Client: What is the target, and where does the binder sit?

Consultant: It is an ACT domain-containing protein from Acidobacteriota, possibly a single domain of it. The site is an exposed strand edge and the largely hydrophobic surface between it and a helix. Every structure here is generated by a model, and the effects on binding are computed from those structures, not measured.

Client: The target sequence is: MRDVSIELKPHPGELARVTSILAQHHVTLRAGTALVVGGRIVARFVPSNIEAARRALDSASVRFEEGEIVPVLLESRAGEMAMLSTRLAEGGVNVRAIYLTGTAGPLLELAVVPDNVQKARRVLEHAAV

The starting minibinder, our first baseline, is: MERATFTLEMEPMPEEDKKEYRSYFVASFLNVMGVTPDSGDRVIEKLSEDGRSLIVIFEKADD

Predicted starting complex, target first:
């Protein structure tokens, strides 16, 4: 599962512009996030079809980067986010983004987008041993 | 039935600026998701007390 990352000028209408491009090309989204920080907007979209998203953004000359998502399920109770953050930090995993992508019954679905996907998978999958 | 979850996070900023970002964020994703008023589609918004975090959940109506 992959997302696309777009850095935008700090104007609220820039989100509308990009999402209109996606709508015009019938790109379906499963999730998305926007972070307004450091005088910029960093938006991430999780398309159902990554190739359709690439074509839409390329056709409109929108600069973007792709990220690979490491999905994580957490229980929505105290301490779960802190435990996840601690495991990633102790494993030396640099994280480009973490955001909510949905729910699975009582569980929260999170996208973890690391700089090193293989390292992140090992850190997060240790309990499966 | 498909669900889509969208989140907005903002650094500290004046309240009027936060309201503007939230308004554009909601309108943008409603447009992408094709929400219509008479379809039974639901949009759920959850706003933090400080107004800096917004979650929008889009649910298509059951048929």
């Amino acid at each position: 599962m992959r997302d696309v990352s777009i850095e935008l000028k700090p104007h609220p209408g820039e989100l509308a512009r990009v999402t209109s491009i996606l709508a015009q090309h019938h790109v379906t989204l499963r999730a998305g996030t926007a972070l307004v920080v450091g005088g910029r907007i960093v938006a991430r979209f999780v398309p159902s079809n990554i190739e359709a998203a690439r074509r839409a953004l390329d056709s409109a000359s929108v600069r973007f980067e792709e990220g690979e998502i490491v999905p994580v399920l957490l229980e929505s109770r105290a301490g779960e986010m802190a435990m996840l953050s601690t495991r990633l930090a102790e494993g030396g995993v640099n994280v480009r983004a973490i955001y909510l992508t949905g729910t699975a019954g009582p569980l929260l679905e999170l996208a973890v987008v690391p700089d090193n996907v293989q390292k992140a998978r090992r850190v997060l999958e240790h309990a499966a041993v | 039935m498909e669900r889509a979850t969208f989140t907005l996070e903002m650094e500290p900023m004046p309240e009027e600026d936060k309201k503007e970002y939230r308004s554009y964020f909601v309108a943008s994703f409603l447009n992408v998701m094709g929400v219509t008023p008479d379809s039974g589609d639901r949009v759920i918004e959850k706003l933090s007390e400080d107004g800096r975090s917004l979650i929008v959940i889009f649910e298509k109506a059951d048929d």

Binder F6, in the first strand, lies against target L29, A31 and G32. Would the F6L variant hurt the predicted grip?

Consultant: Yes, it is predicted to weaken binding greatly, and no reliable bound arrangement emerges. Leucine is still hydrophobic, so the size and flat shape of the ring probably matter beside the target's small alanine and glycine.

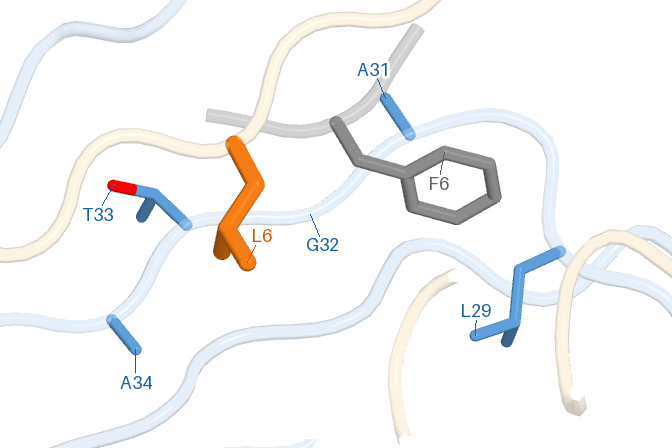
F6L is shown near target L29, A31 and G32, with the old side chain gray, the new one orange and target residues blue. Each close-up shows one of several predicted models, with close polar atoms joined by dashes; some don't hold up in repeat predictions, and the text doesn't count them.

Client: F6Y/Y21F changes that ring and also binder Y21, a helix residue that hydrogen-bonds to the backbone of target P10 and touches P12, V36 and I41. Should it be considered a gain-of-binding variant?

Consultant: No, the predicted loss is large, and the binder's placement becomes uncertain. Burying a new hydroxyl at position 6 could be costly, as could removing the bonding hydroxyl at 21. The pair cannot separate these effects.

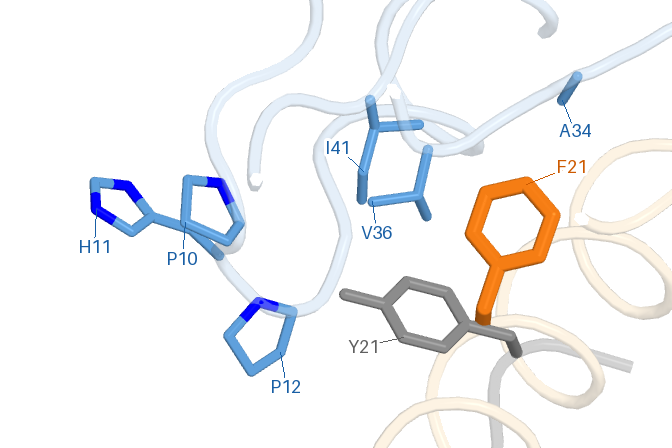
Y21F is shown with target P10, P12, V36 and I41.

Client: Binder T7 pairs with the backbone of target G32 and A34 and hydrogen-bonds to T33. If it changed along with F6, in F6T/T7W, would binding suffer?

Consultant: Yes, modelled binding suffers badly, leaving no trustworthy complex. Losing the ring at 6 may be enough, though a bulky tryptophan could also crowd the paired strands.

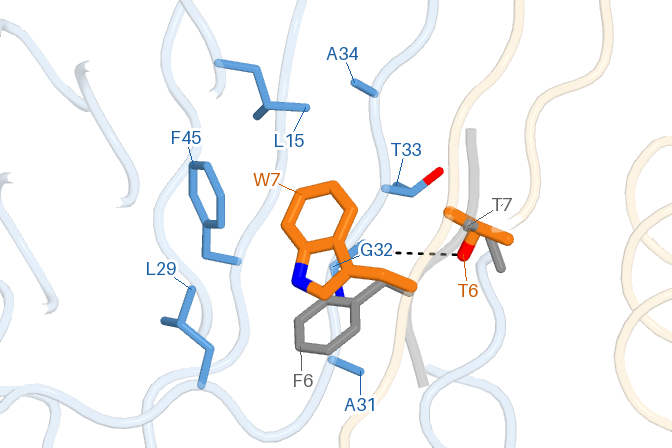
F6T/T7W is shown with target L29, A31, G32, T33 and A34.

Client: Binder S23 is in the helix and has no consistent target contact. Would S23R hurt the grip?

Consultant: No, it is predicted to improve it greatly, and this becomes the baseline. The arginine makes no lasting contact either, although binder Y21 now also touches target H11. Arginine favors helices more than serine does, so it may steady the binding helix, but the contacts alone hardly explain a gain this large.

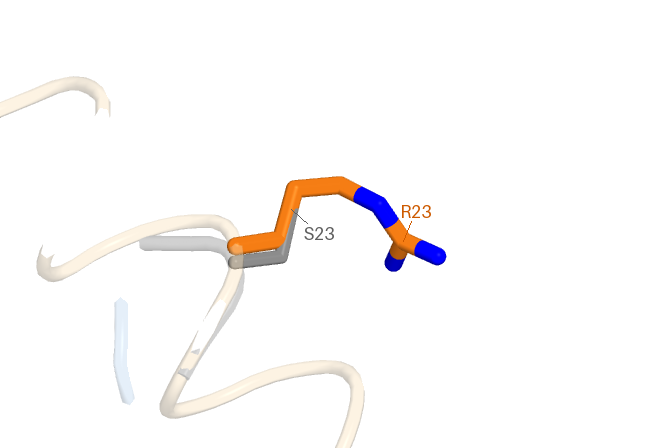
S23R is shown, with no target residue near enough to draw.

Client: In the first strand, binder T5 pairs with the backbone of target G32 and touches L100, T101 and G102. Should T5N count as a gain?

Consultant: No, it loses predicted binding. Asparagine keeps the backbone bond and the contacts with target T101 and G102, but gives up L100. A more polar side chain, less suited to strands, is probably a poorer fit here.

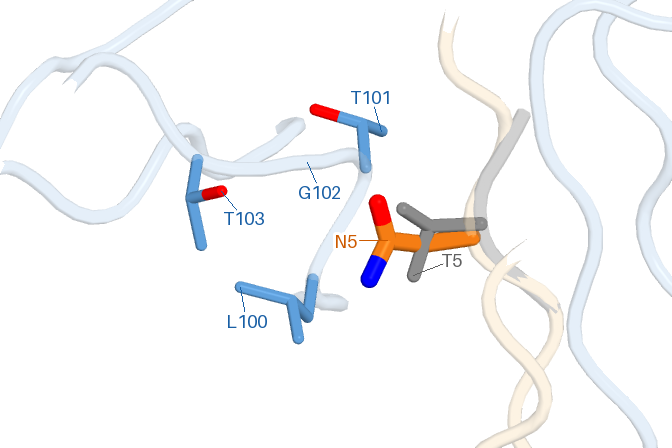
T5N is shown beside target L100, T101 and G102.

Client: Further along that strand, binder E9 forms backbone hydrogen bonds with target A34 and V36. If E9Q were made, would binding suffer?

Consultant: No, it is expected to hold steady, and the baseline keeps E9. Glutamine retains the pairing and touches target L35, while binder S28 and M33 reach target L15 and L29, respectively. The charge seems unimportant, presumably because the backbone does the work.

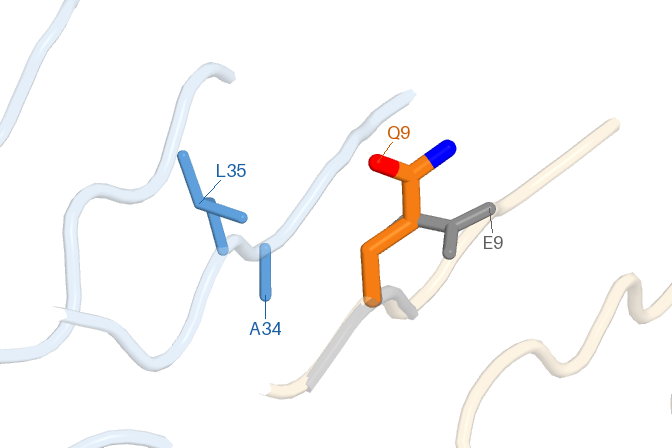
E9Q is shown with target A34 and L35.

Client: E9Q/N31D adds a replacement at binder N31, a helix residue that only grazes target S20 and A23. Would that hurt the grip?

Consultant: No, predicted binding stays about level, and neither replacement is kept. The strand pairing persists, aspartate remains at the fringe, and binder I55 picks up target L100. Position 31 may be exposed enough to tolerate a charge.

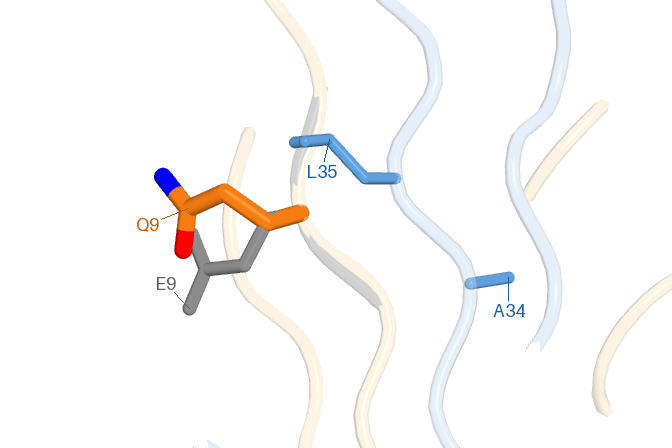
The E9Q part of E9Q/N31D is shown with target A34 and L35.

Client: Binder E11, in the loop after the strand, pairs with the backbone of target V36, touches V37 and hydrogen-bonds to the backbone of G38. Is E11W a gain-of-binding variant?

Consultant: No, computed binding falls sharply, and the binder has no dependable placement. Tryptophan probably cannot reproduce the bond to target G38, and its bulk may disturb the end of the pairing.

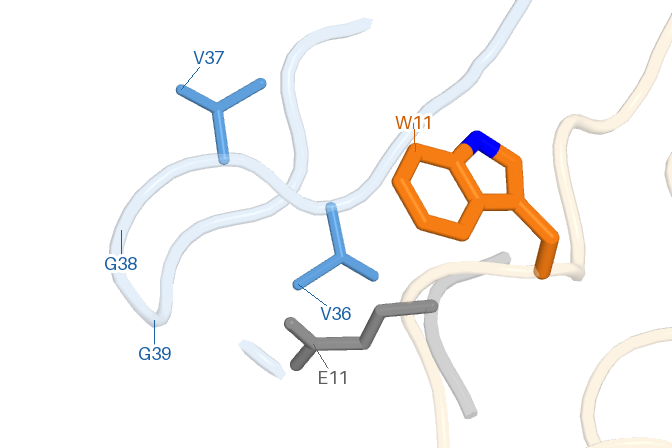
E11W is shown near target V36, V37, G38 and G39.

Client: F6K/T7L replaces both the binder ring beside target A31 and the threonine bonded to target T33. Would binding suffer?

Consultant: Yes, severely in the prediction, with no credible complex to inspect. Lysine would bring charge into a nonpolar spot and leucine removes a hydroxyl, so either could contribute.

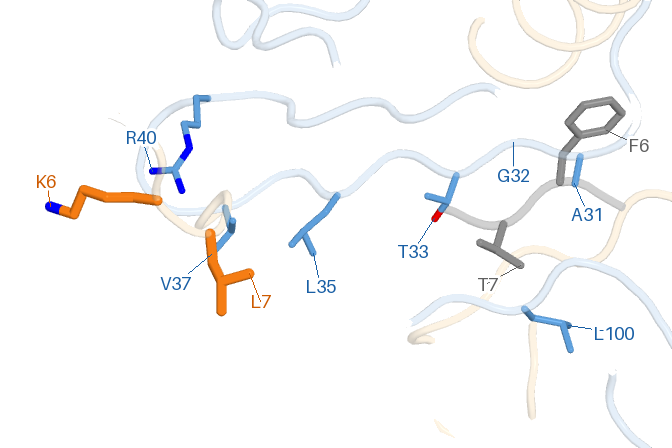
F6K/T7L is overlaid on the baseline's pose, near target A31, G32, T33 and L100.

Client: Binder M1 has no regular target contact, while binder F29, in the helix, meets target T19, L29 and F45. Would M1S/F29M hurt the grip?

Consultant: No, it is predicted to improve it, and both replacements join the baseline. Binder M29 keeps only target F45, binder V32 trades target T19 for L22, and binder I55 gains target L100. Flexible methionine may let the helix settle more comfortably, but neither replacement can be credited alone.

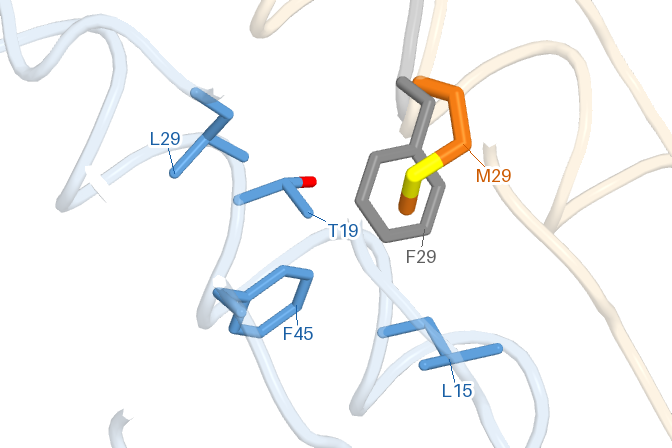
F29M is shown among target L15, T19, L29 and F45.

Client: Binder T5 sits against target L100, T101 and G102, and M10, in the same binder strand, touches target V36. Should T5V/M10F be considered a gain?

Consultant: No, it loses binding in the model. Valine keeps those contacts and adds a backbone bond to target R30, and phenylalanine still meets V36, but binder T7 loses its backbone hydrogen bond to target T33. The strand may shift unfavorably, though which replacement is responsible is unclear.

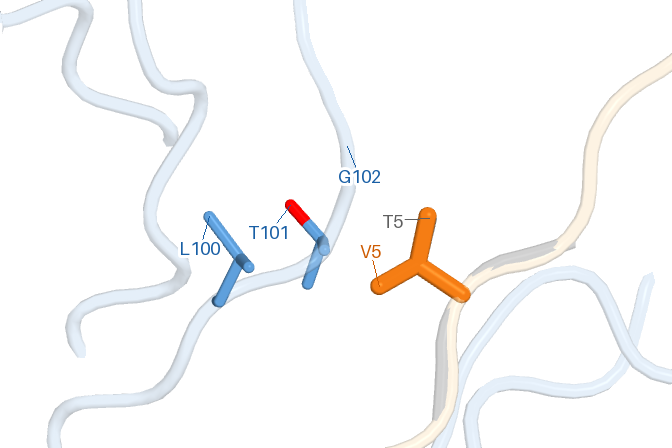
T5V is shown with target L100, T101 and G102.

Client: Binder D63 ends the chain and makes no persistent target contact. If D63N were made, would binding suffer?

Consultant: No, it is predicted to hold steady, so D63 stays. Asparagine also fails to engage the target, which suggests this charge matters little to the interface.

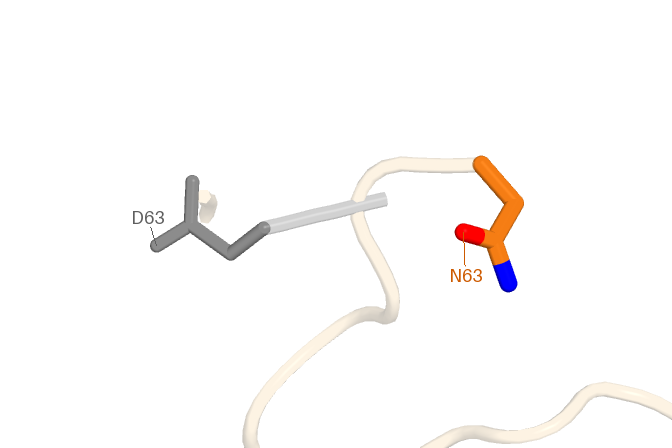
D63N is shown with the earlier binder overlaid on the new pose and no target residue close enough to draw.

Client: Binder T7 touches target L100 as well as bonding to G32, T33 and A34. Would T7S hurt the grip?

Consultant: No, expected binding is much the same, and T7 is retained. Serine loses target L100 but preserves the hydrogen bonds. Threonine's methyl group thus looks dispensable when the hydroxyl remains.

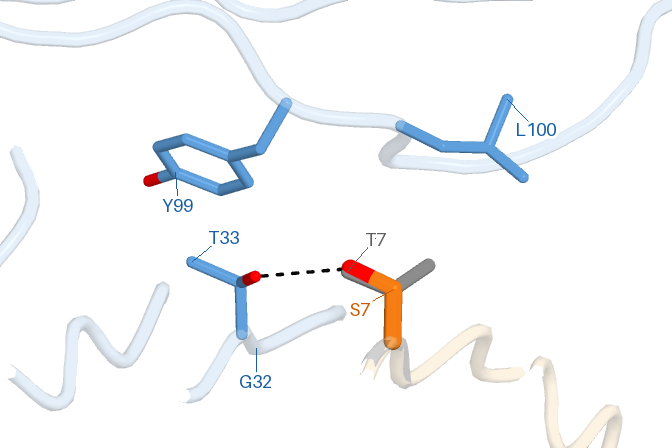
T7S is shown with target G32, T33 and L100.

Client: Binder Y24, in the helix, rests on target P12 and G13. Does Y24M qualify as a gain-of-binding variant?

Consultant: No, it is neutral in the prediction and is not carried forward. Methionine touches target P12 and A16, while binder R3 loses its hydrogen bond to target T103. This patch apparently does not require an aromatic ring.

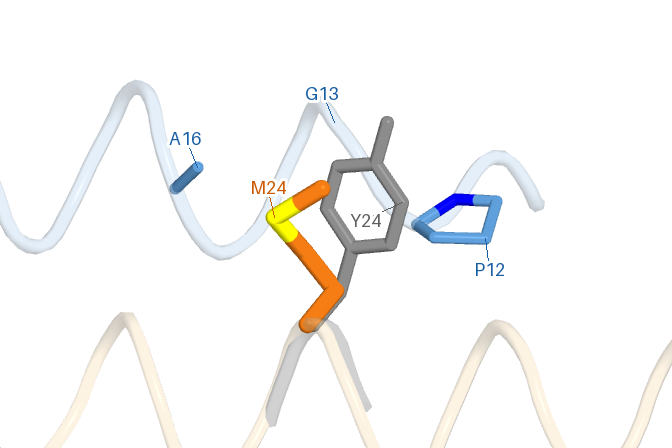
Y24M is shown beside target P12, G13 and A16.

Client: Its binder neighbor F25 contacts target L15 and A34. Would binding suffer with F25W?

Consultant: No, computed binding holds steady, and F25 stays. Tryptophan additionally reaches target T33 and F45, and binder S28 and M29 gain a hydrogen bond and a contact, respectively, with target T19. However, binder M29 leaves target F45, and binder T7 loses its backbone bond to target T33. The gains and losses may cancel.

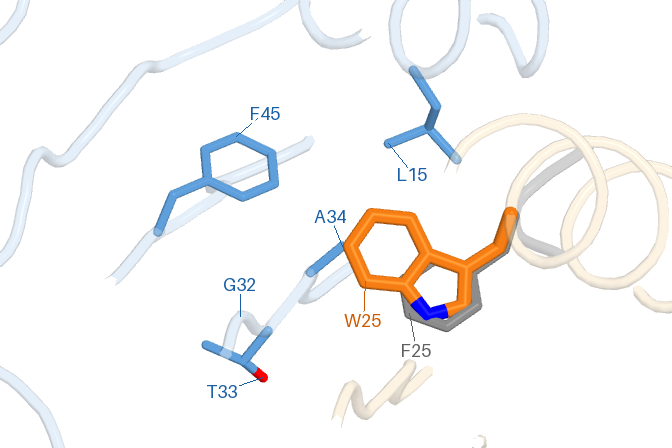
F25W is shown among target L15, T33, A34 and F45.

Client: Binder F58, in the third strand, has no stable contact with the target. Would F58I hurt the grip?

Consultant: No, predicted binding improves, and F58I enters the baseline. Isoleucine is likewise off the interface, and binder I55 loses target L100, so the contacts do not explain the gain. Isoleucine's preference for strands might help the binder's own fold.

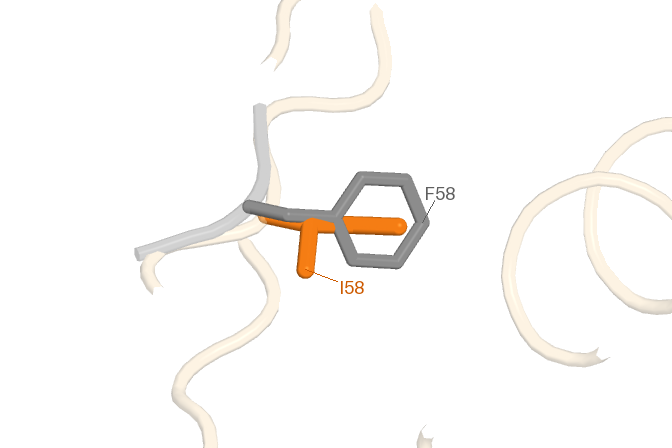
F58I is shown, with no target residue within drawing range.

Client: Binder F6 still covers target L29, A31 and G32, and binder V32, in the helix, meets target L22, A23 and L29. Should F6L/V32M be considered a gain?

Consultant: No, the predicted loss is large, with no convincing bound position. F6L alone did likewise on an earlier baseline, so it is the likelier cause, and V32M cannot be judged separately.

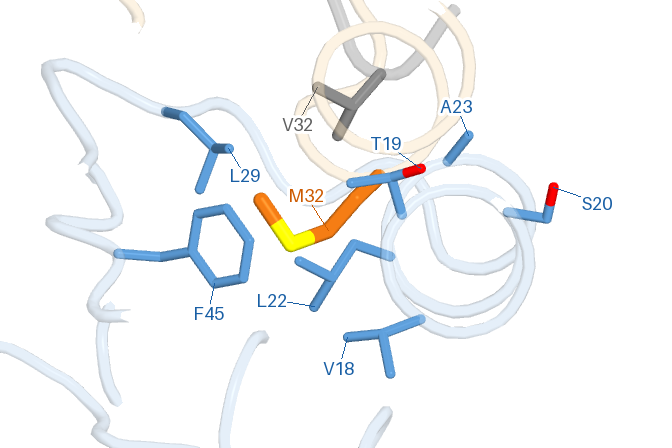
V32M is overlaid on the baseline's pose, near target T19, L22, A23 and L29.

Client: Binder N31 only skims target T19, S20 and A23. If N31F were made, would binding suffer?

Consultant: No, it is expected to stay level, and the baseline is unchanged. The ring settles against target S20 and A23, and binder V32 regains target T19. Extra contact at this rim seems to be worth little.

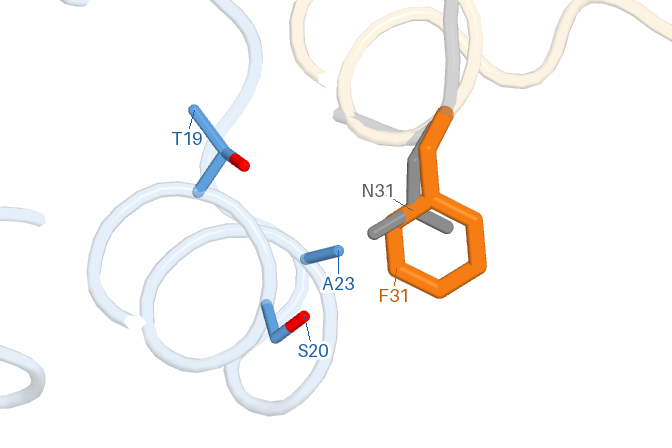
N31F is shown with target T19, S20 and A23.

Client: E9Q/Y24D alters the binder residue paired with target A34 and V36, plus the tyrosine now touching target P12, G13 and A16. Would it hurt the grip?

Consultant: No, modelled binding holds steady, and the pair is not kept. Glutamine preserves the backbone bonds, aspartate only brushes target P12 and G13, and binder S28 and M29 both gain target L15. Those contacts may compensate, or the tyrosine may simply contribute little.

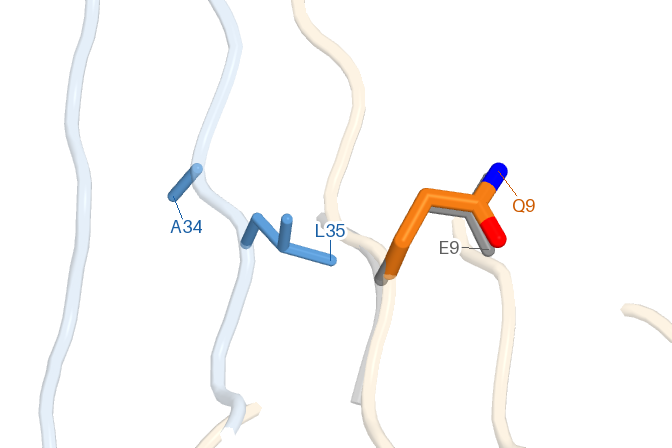
The E9Q part of E9Q/Y24D is shown with target A34 and L35.

Client: Which design ranks best overall?

Consultant: The one carrying M1S/S23R/F29M/F58I. Its predicted binding is far better than the starting design's, and its interface is modelled with confidence.

Its sequence is: SERATFTLEMEPMPEEDKKEYRRYFVASMLNVMGVTPDSGDRVIEKLSEDGRSLIVIIEKADD

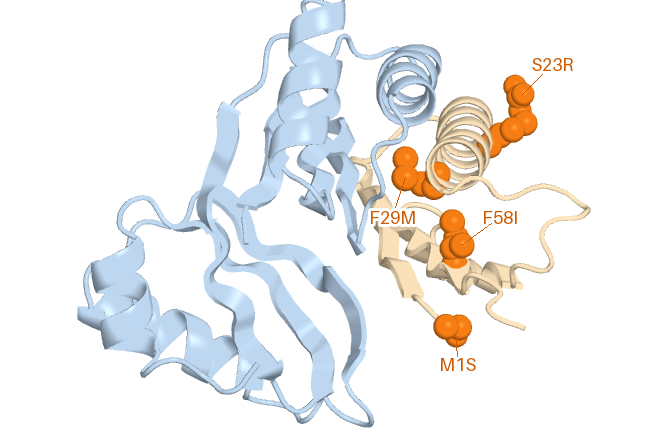
The whole final complex is shown with the target pale blue, the binder pale orange and the side chains that differ from the start as orange spheres.

Client: What does this target want from a binder?

Consultant: The predictions favor a strand and adjoining loop, binder positions 5 to 11, whose backbone pairs with target G32, A34 and V36. Along it they favor threonine at 5, phenylalanine at 6 against target L29, A31 and G32, a small hydroxyl side chain at 7 for target T33, and glutamate at 11 for target G38. Position 9 accepts glutamate or glutamine.

On the binder helix, the favored design places Y21 by target P10 and P12, an aromatic ring at 25 over target L15 and A34, and S28 by target A16. Binder M29, assessed only together with M1S, meets target F45, and binder V32 meets target L22, A23 and L29. Positions 24 and 31 are permissive. Away from the interface, the predictions prefer arginine at 23 and isoleucine at 58, perhaps because they support the fold.

They argue against replacing binder F6, since every variant that does so fares far worse, although only leucine is assessed alone. They also disfavor tryptophan at 11, asparagine at 5 and the T5V/M10F pair. Added contacts from bigger rings at 25 or 31 bring no clear predicted gain.